A tyrosine on a strand of the target, a NinX family phage protein from Pseudomonadota, is the landmark of this site, with an aspartate nearby and hydrophobic side chains spread over the surrounding strands and loops.

Target: MKVSELEGTLLDYWVARAEGLTKKGRWWCRDGAEWCTVEHFNPSARWEVGGPILERSLISVLYGPVDSIEAPGYWTGFIRPSDDIGFDASTPLVAGMRARVASWFGEEVPDTAD

Starting nanobody: QVQLQESGGGLVQAGGSLRLSCAAAGRTFSGYGMGWFRQAPGKEREFVGTMIGSGGDTYYADSVKGRFIISRDNAKNTVYLQMNSLKPEDTAVYYCAARGYSRELGEFYYYWGQGTQVTVSS

A model of the two together, with the target as the first chain:
Amino acid sequence: MKVSELEGTLLDYWVARAEGLTKKGRWWCRDGAEWCTVEHFNPSARWEVGGPILERSLISVLYGPVDSIEAPGYWTGFIRPSDDIGFDASTPLVAGMRARVASWFGEEVPDTAD
Amino acid sequence: QVQLQESGGGLVQAGGSLRLSCAAAGRTFSGYGMGWFRQAPGKEREFVGTMIGSGGDTYYADSVKGRFIISRDNAKNTVYLQMNSLKPEDTAVYYCAARGYSRELGEFYYYWGQGTQVTVSS
Repeated sequence: MKVSELEGTLLDYWVARAEGLTKKGRWWCRDGAEWCTVEHFNPSARWEVGGPILERSLISVLYGPVDSIEAPGYWTGFIRPSDDIGFDASTPLVAGMRARVASWFGEEVPDTAD
Repeated sequence: QVQLQESGGGLVQAGGSLRLSCAAAGRTFSGYGMGWFRQAPGKEREFVGTMIGSGGDTYYADSVKGRFIISRDNAKNTVYLQMNSLKPEDTAVYYCAARGYSRELGEFYYYWGQGTQVTVSS
């Protein structure tokens, strides 16, 4: 599956994996210790979860208009400041989290979460 | 740099369908946001539709919504515009565009194709 297509809970799953978390039941665990419940780890939808990830990973998220007054602009997440292409999304957190996943896994991840 | 080449334009009767293709060469195509624009003679270029990401959300101008469909084949580095229920007012030169960020200009920038003519006869 292309990282550019990830959204919702599947995107959040791969963000957790990129952050080095392992899933045990209803918990995301860090170094074997329960860190956050799966239901409360939603970095693509919650700034208090996703914002620290962007900060730690040094991911840039930029808004860009479409060259038209009829269309909304959208957001692009960049793995590095030197990149001229990145990961587009309709929200800044989805763009940033796609870039976070790609920074670790590249442009593709397995089609199914484990 | 990405280079874009549109194809598939031509003459079609009102109510008909046509599929445009935009082939990309150069840097990895899947990283660019892609869109379609058109320009009729004596008019300003207008937005047709855009695809966010390599298979993400699409957004269309109200004038084409429900009739035009953008799709993408990353393996072929190609984006498509399926145009259905064509009307004479759809007559224009159609351009595909790839959006990247220009470090030199400090802003987002479009890479434009050369265009392909679509003519819809009544």

Every structure and every effect on binding here is a computational prediction, not a measurement. Numbering is sequential along each chain rather than by an antibody scheme.

That tyrosine, target Tyr74, lies against binder Ile52 in CDR2 and Arg99 in CDR3, while binder Tyr101 and Phe108 cover target Leu62 and Phe78. Each step edits the template, the best design so far, and is compared with it.

## Step 1: Arg99

Arg99Ser reduces predicted binding, so the template stays. The arginine packs against target Gly64 and Tyr74 and hydrogen-bonds to Thr76 and the Gly64 and Pro65 backbone. The variant cannot be placed reliably; serine is probably too short to span these partners.

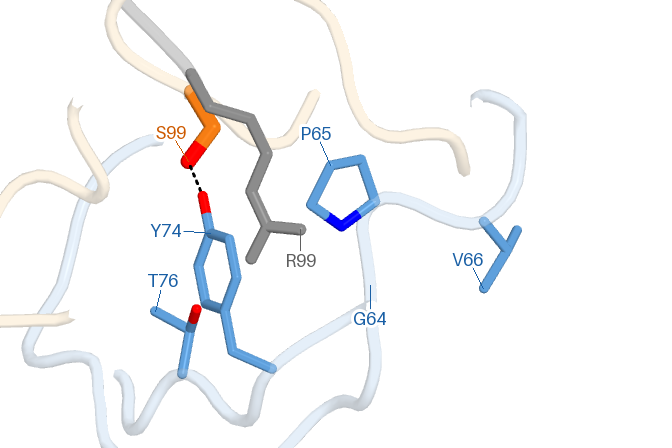
Arg99Ser near target Gly64, Tyr74 and Thr76, with the old side chain gray, the new one orange and target residues blue. These views use one predicted model apiece and draw its polar contacts as dashes; only those that persist from model to model count as bonds in the text.

## Step 2: Gly33 and Tyr109

Gly33Ala with Tyr109Arg is expected to give a weaker binder and is dropped. In CDR1, the Gly33 backbone hydrogen-bonds to target Asp88, whereas binder Tyr109 has no consistent partner. A methyl group might crowd that bond, but the new pose is uncertain and either edit could be responsible.

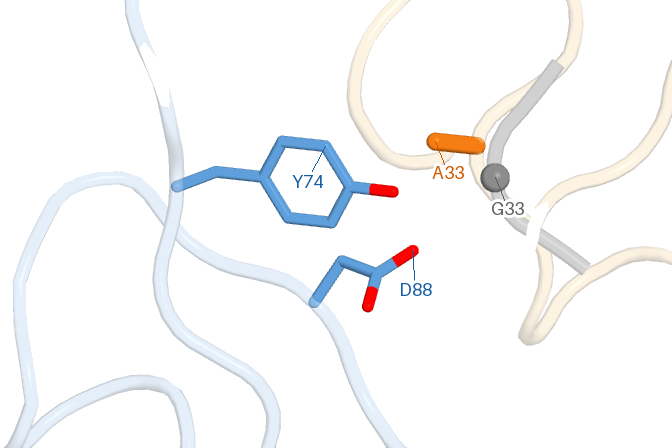
Gly33Ala beside target Tyr74 and Asp88.

## Step 3: Arg99 and Phe108

With Arg99Ser and Phe108Tyr, predicted binding is greatly reduced. Phe108, in CDR3, normally rests on target Leu62, Tyr63, Gly64, Thr76 and Phe78. The loss exceeds that of Arg99Ser alone, suggesting that a hydroxyl suits this largely nonpolar patch poorly, though there is no dependable pose to inspect.

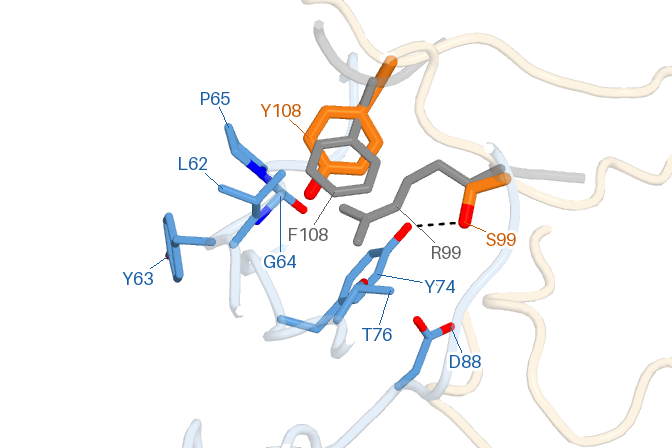
Phe108Tyr and Arg99Ser near target Leu62, Tyr74 and Asp88.

## Step 4: Ser54 and Phe108

Ser54Asp plus Phe108Leu lowers predicted binding. The edits put a charge where CDR2 hydrogen-bonds to target Ser4 and remove the ring from the target's Leu62 patch. Either could hurt, and the resulting geometry is unclear.

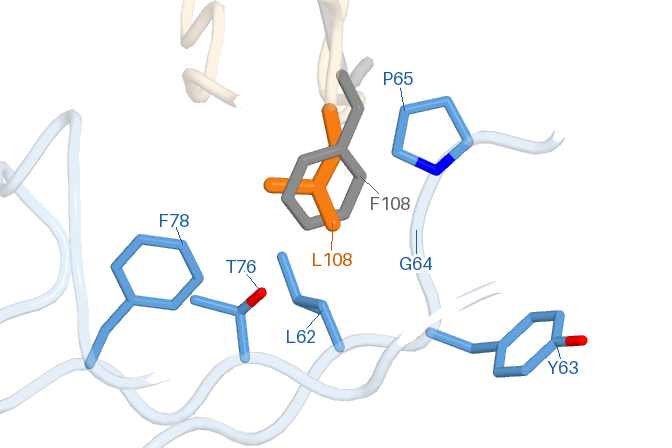
Phe108Leu against target Leu62, Tyr63 and Phe78.

## Step 5: Ile52 and Gly53

Combining Ile52Val and Gly53Thr also reduces predicted binding. Binder Ile52 sits against target Tyr74, Asp88 and Ala89, and the adjacent glycine just grazes Asp88. Branched threonine may fit this loop badly, but without a credible pose that is conjecture.

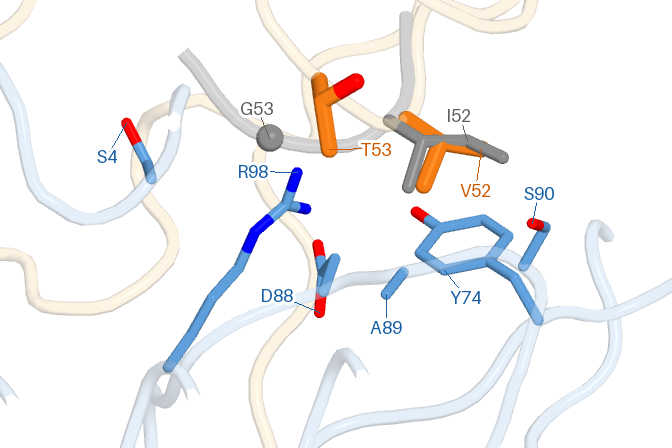
Ile52Val and Gly53Thr near target Tyr74, Asp88 and Ala89.

## Step 6: Phe108

Phe108Met leaves predicted binding essentially unchanged, and the starting design remains the template. Methionine keeps target Leu62, Gly64 and Phe78 but gives up Tyr63 and Thr76, while binder Arg103 stops packing against target Pro81. A flexible hydrophobic chain apparently covers enough of the patch.

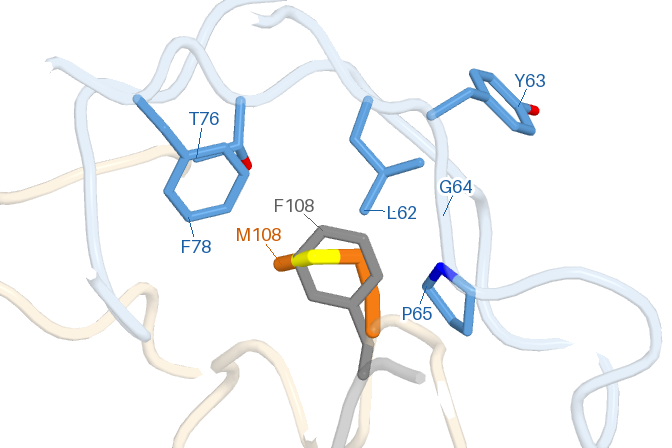
Phe108Met against target Leu62, Gly64 and Phe78.

## Step 7: Gly33 and Gly55

Gly33Pro with Gly55Ile is expected to make a much weaker binder. No reliable complex emerges. Proline lacks an amide hydrogen, so it could break the backbone bond to target Asp88. Binder Gly55 makes no lasting contact, but isoleucine there might distort CDR2.

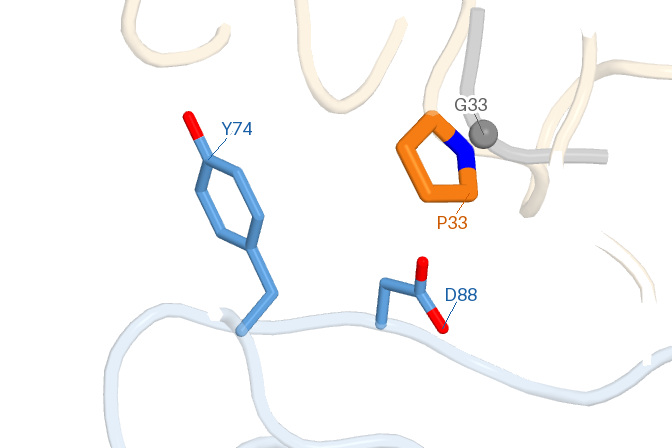
Gly33Pro beside target Tyr74 and Asp88.

## Step 8: Ile52 and Ser54

Ile52Val with Ser54Gly greatly improves predicted binding, and both edits enter the template. Valine retains target Tyr74, Asp88 and Ala89, while glycine bonds to target Ser4 backbone to backbone. Binder Tyr59 gains a hydrogen bond to target Ser90, and binder Arg45 and Arg99 reach target Ile69 and Val66 respectively, though binder Arg27 loses its salt bridge to target Asp84. Smaller side chains may let CDR2 settle closer. Neither edit is isolated, and step 5 shows that valine does not guarantee a gain.

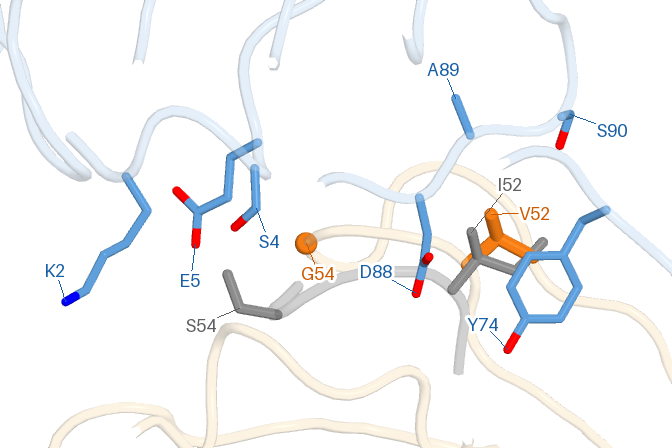
Ile52Val and Ser54Gly near target Ser4, Tyr74 and Asp88.

## Step 9: Arg99 and Tyr110

After Arg99Leu and Tyr110Phe, predicted binding falls sharply. In the template, Arg99 now forms a salt bridge with target Asp88, and binder Tyr110 leans on target Val66 and Ile69. The variant's placement is uncertain, but leucine can supply neither arginine's charge nor its hydrogen bonds, a plausible part of the loss.

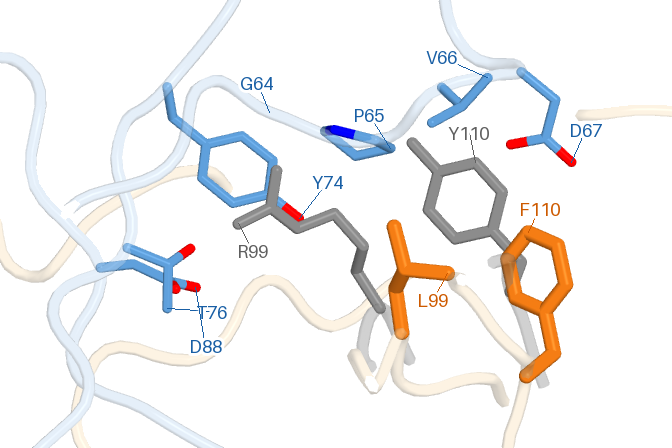
Arg99Leu and Tyr110Phe near target Val66, Tyr74 and Asp88.

## Step 10: Thr28

Thr28Tyr makes little difference to predicted binding and is not kept. This CDR1 position trades target Ile85 for Ile79, Phe87 and Glu107. The pose shifts, however, and binder framework residues Phe37, Arg45 and Phe47 lose packing at target Ile69 or Ala71, perhaps cancelling the gain.

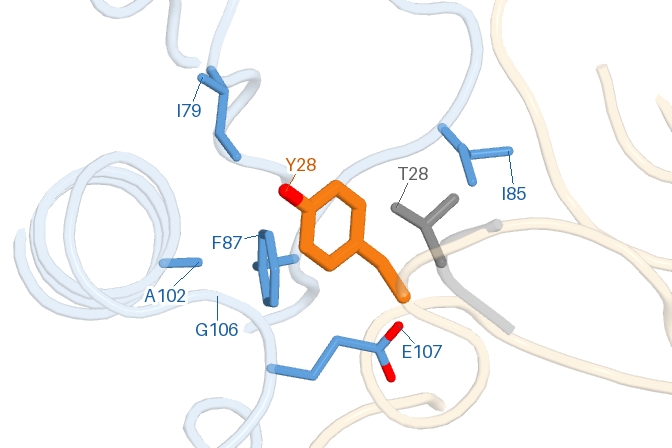
Thr28Tyr near target Ile79, Phe87 and Glu107, with the old binder laid onto the new pose.

## Step 11: Tyr32

Tyr32Asn is expected to yield a stronger binder and joins the template. Ring packing against target Ile85 gives way to a hydrogen bond with the Gly86 backbone. Binder Val2 now meets target Ile85, binder Gly31 bonds to target Ser4, and binder Asn74 touches target Glu5. The smaller residue may help its neighbors seat.

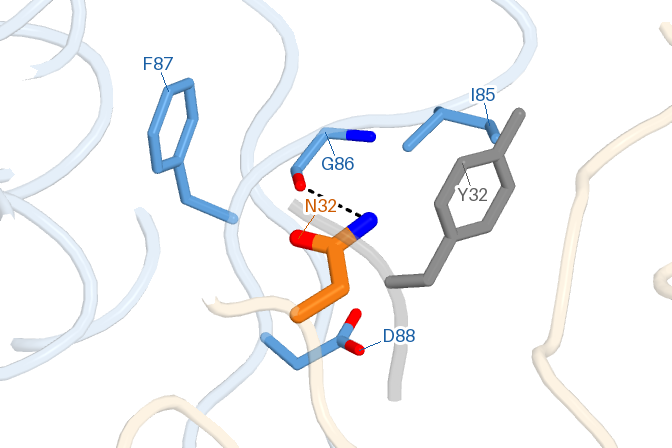
Tyr32Asn near target Ile85 and Gly86, with the old binder laid onto the new pose.

## Step 12: Asp57 and Phe108

Asp57Leu and Phe108His together reduce predicted binding severely. In CDR2, leucine merely touches target Ser90 where aspartate made a hydrogen bond. Histidine keeps only target Gly64, losing Leu62, Tyr63, Val66 and Thr76. Both look like mismatches: a hydrocarbon facing a hydroxyl, and a polar ring on a greasy patch.

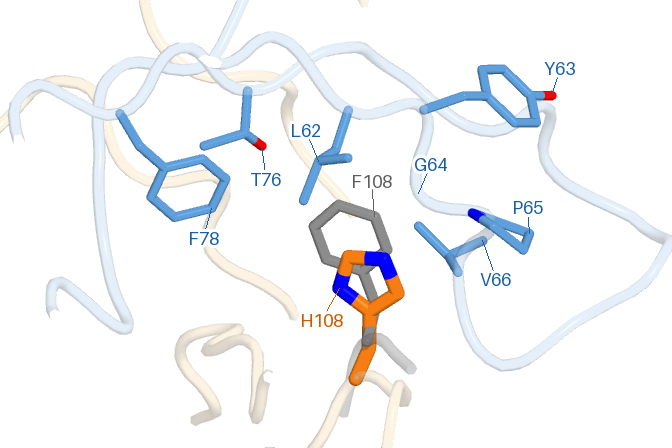
Phe108His near target Leu62, Gly64 and Val66.

## Step 13: Gly54 and Tyr111

With Gly54Pro and Tyr111Trp, a far weaker binder is expected. Proline presses against target Ser4 and Glu5 but forfeits the backbone bond to Ser4. In CDR3, tryptophan keeps target Ile85 yet loses tyrosine's hydrogen bond to Asp84. Packing seems a poor substitute for those bonds.

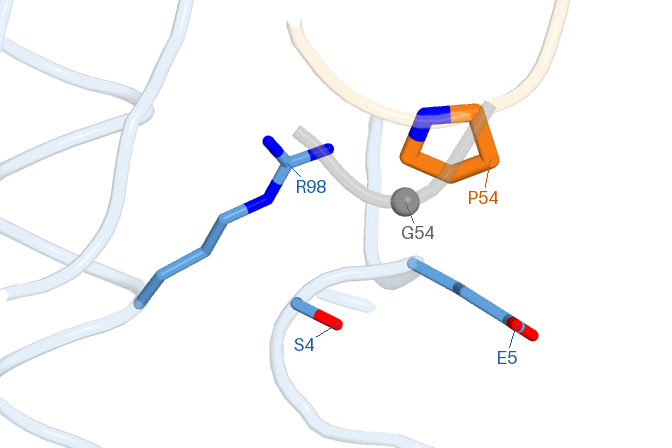
Gly54Pro beside target Ser4 and Glu5.

## Step 14: Gly54 and Phe108

Pairing Gly54Pro with Phe108Lys also cuts predicted binding steeply. The pose is unresolved, but proline presumably disrupts the bond to target Ser4 again, and lysine would bring a charge onto the hydrophobic patch.

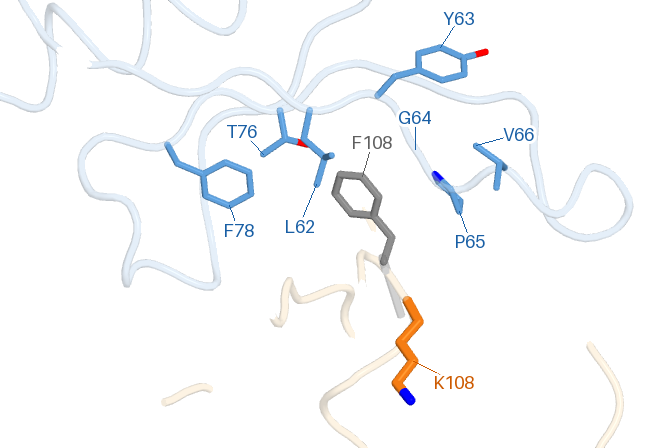
Phe108Lys near target Leu62, Val66 and Phe78.

## Step 15: Arg99 and Phe108

For Arg99Tyr with Phe108Val, predicted binding is much reduced. No trustworthy pose results. Tyrosine cannot reproduce the salt bridge to target Asp88, and valine is probably too short to cover the target's Leu62 patch.

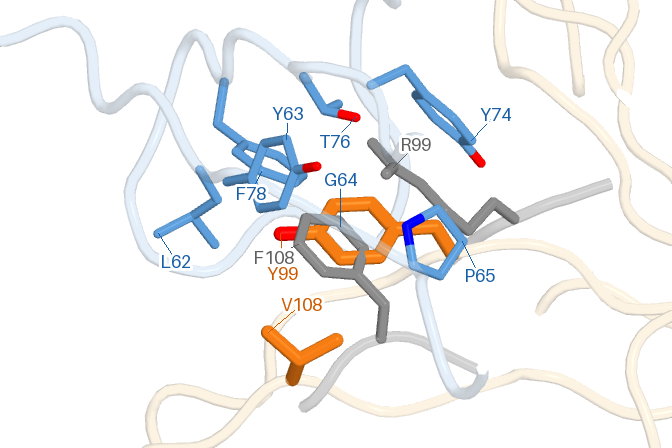
Arg99Tyr and Phe108Val near target Leu62, Tyr74 and Thr76.

## Step 16: Thr28 and Phe29

Thr28Tyr with Phe29Leu improves predicted binding, and both are carried forward. Where threonine touched only target Glu107, tyrosine also spreads over Ile79, Asp83, Ile85 and Phe87, and its backbone bonds to Glu107. Leucine only brushes the target, replacing a ring with no stable contact.

CDR1's hydrogen bonds rearrange: binder Gly31 switches from target Ser4 to Asp88, binder Gly33 gains target Tyr74, and binder Asn32 releases target Gly86. Since Thr28Tyr was neutral in step 10, the gain may depend on Leu29, the earlier Asn32, or both.

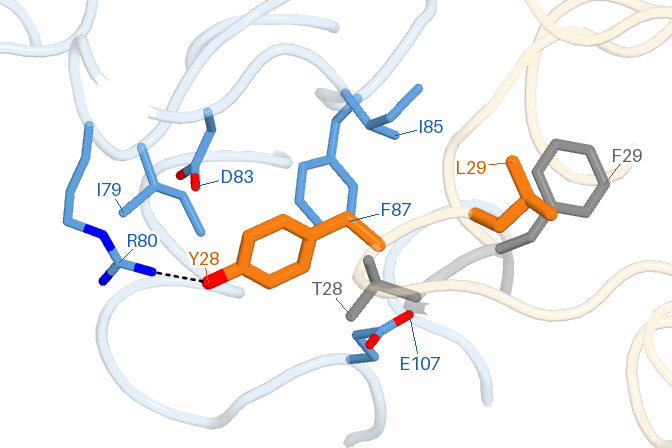
Thr28Tyr and Phe29Leu near target Ile79, Ile85, Phe87 and Glu107.

## Step 17: Asp57 and Tyr111

Asp57Tyr plus Tyr111Leu is expected to produce a much weaker binder. The original side chains hydrogen-bond to target Ser90 and Asp84 respectively. Losing those bonds would echo steps 12 and 13, although the variant's contacts are too uncertain to confirm it.

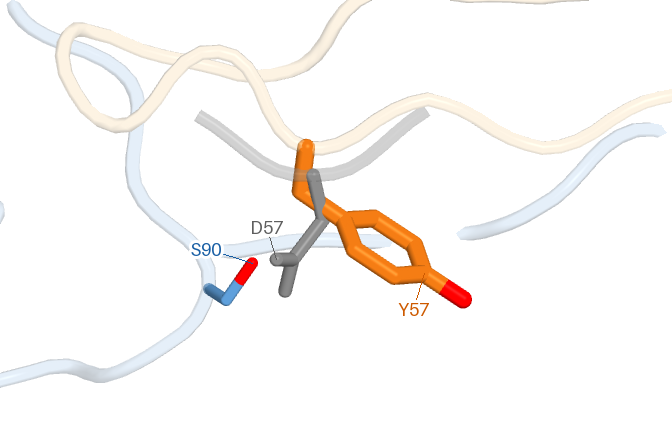
Asp57Tyr beside target Ser90, with the variant laid onto the earlier design's pose.

## Step 18: Leu29 and Tyr110

Leu29Asn with Tyr110Phe reduces predicted binding, so the template stands. Asparagine bonds to target Ser4, and phenylalanine keeps target Val66 while exchanging Ile69 for Asp67. In the shifted pose, binder Asn32 gains bonds to target Gly86 and Asp88, but binder Tyr28 leaves target Ile79, Asp83 and Phe87. That lost packing may outweigh the new bonds.

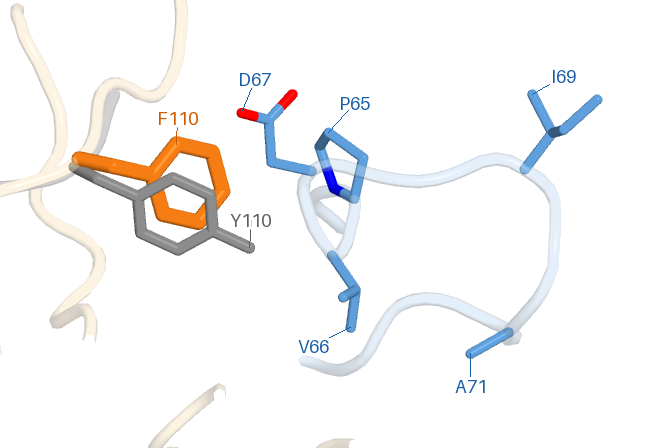
Tyr110Phe near target Val66, Asp67 and Ile69.

## What the target wants

The best design comes from step 16 and carries Thr28Tyr, Phe29Leu, Tyr32Asn, Ile52Val and Ser54Gly. Its interface is confidently modelled, and it is expected to be a far stronger binder than the start.

Final nanobody: QVQLQESGGGLVQAGGSLRLSCAAAGRYLSGNGMGWFRQAPGKEREFVGTMVGGGGDTYYADSVKGRFIISRDNAKNTVYLQMNSLKPEDTAVYYCAARGYSRELGEFYYYWGQGTQVTVSS

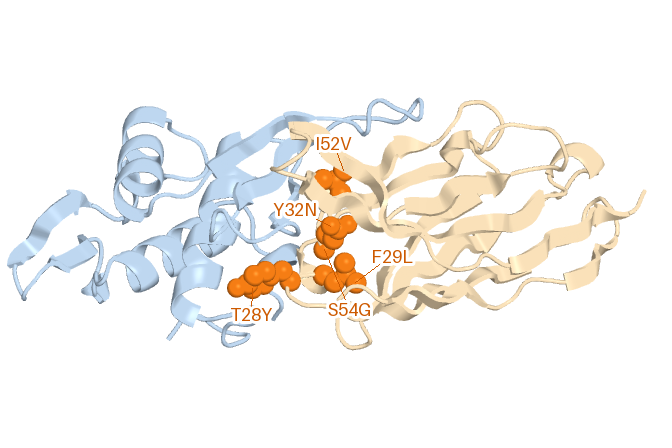
The final complex, with the target pale blue, the binder pale orange and side chains that differ from the start as orange spheres.

In CDR3, the predictions favor arginine at 99, linking target Gly64, Tyr74, Thr76 and Asp88, and phenylalanine at 108 on the target's Leu62 patch, with methionine tolerated. In CDR2 they favor compact Val52 and Gly54, with backbone pairing to target Ser4. In CDR1 they favor a smaller, polar Asn32 and, together with Leu29, an aromatic Tyr28 on target Ile79, Ile85 and Phe87.

Binder Gly33, Asp57 and Tyr111 appear worth keeping for their hydrogen bonds, though that evidence comes from paired edits. With the same caution, the predictions argue against proline at binder positions 33 or 54 and against polar, charged or short branched side chains at 108. Every replacement of Arg99, alone or paired, comes with reduced predicted binding.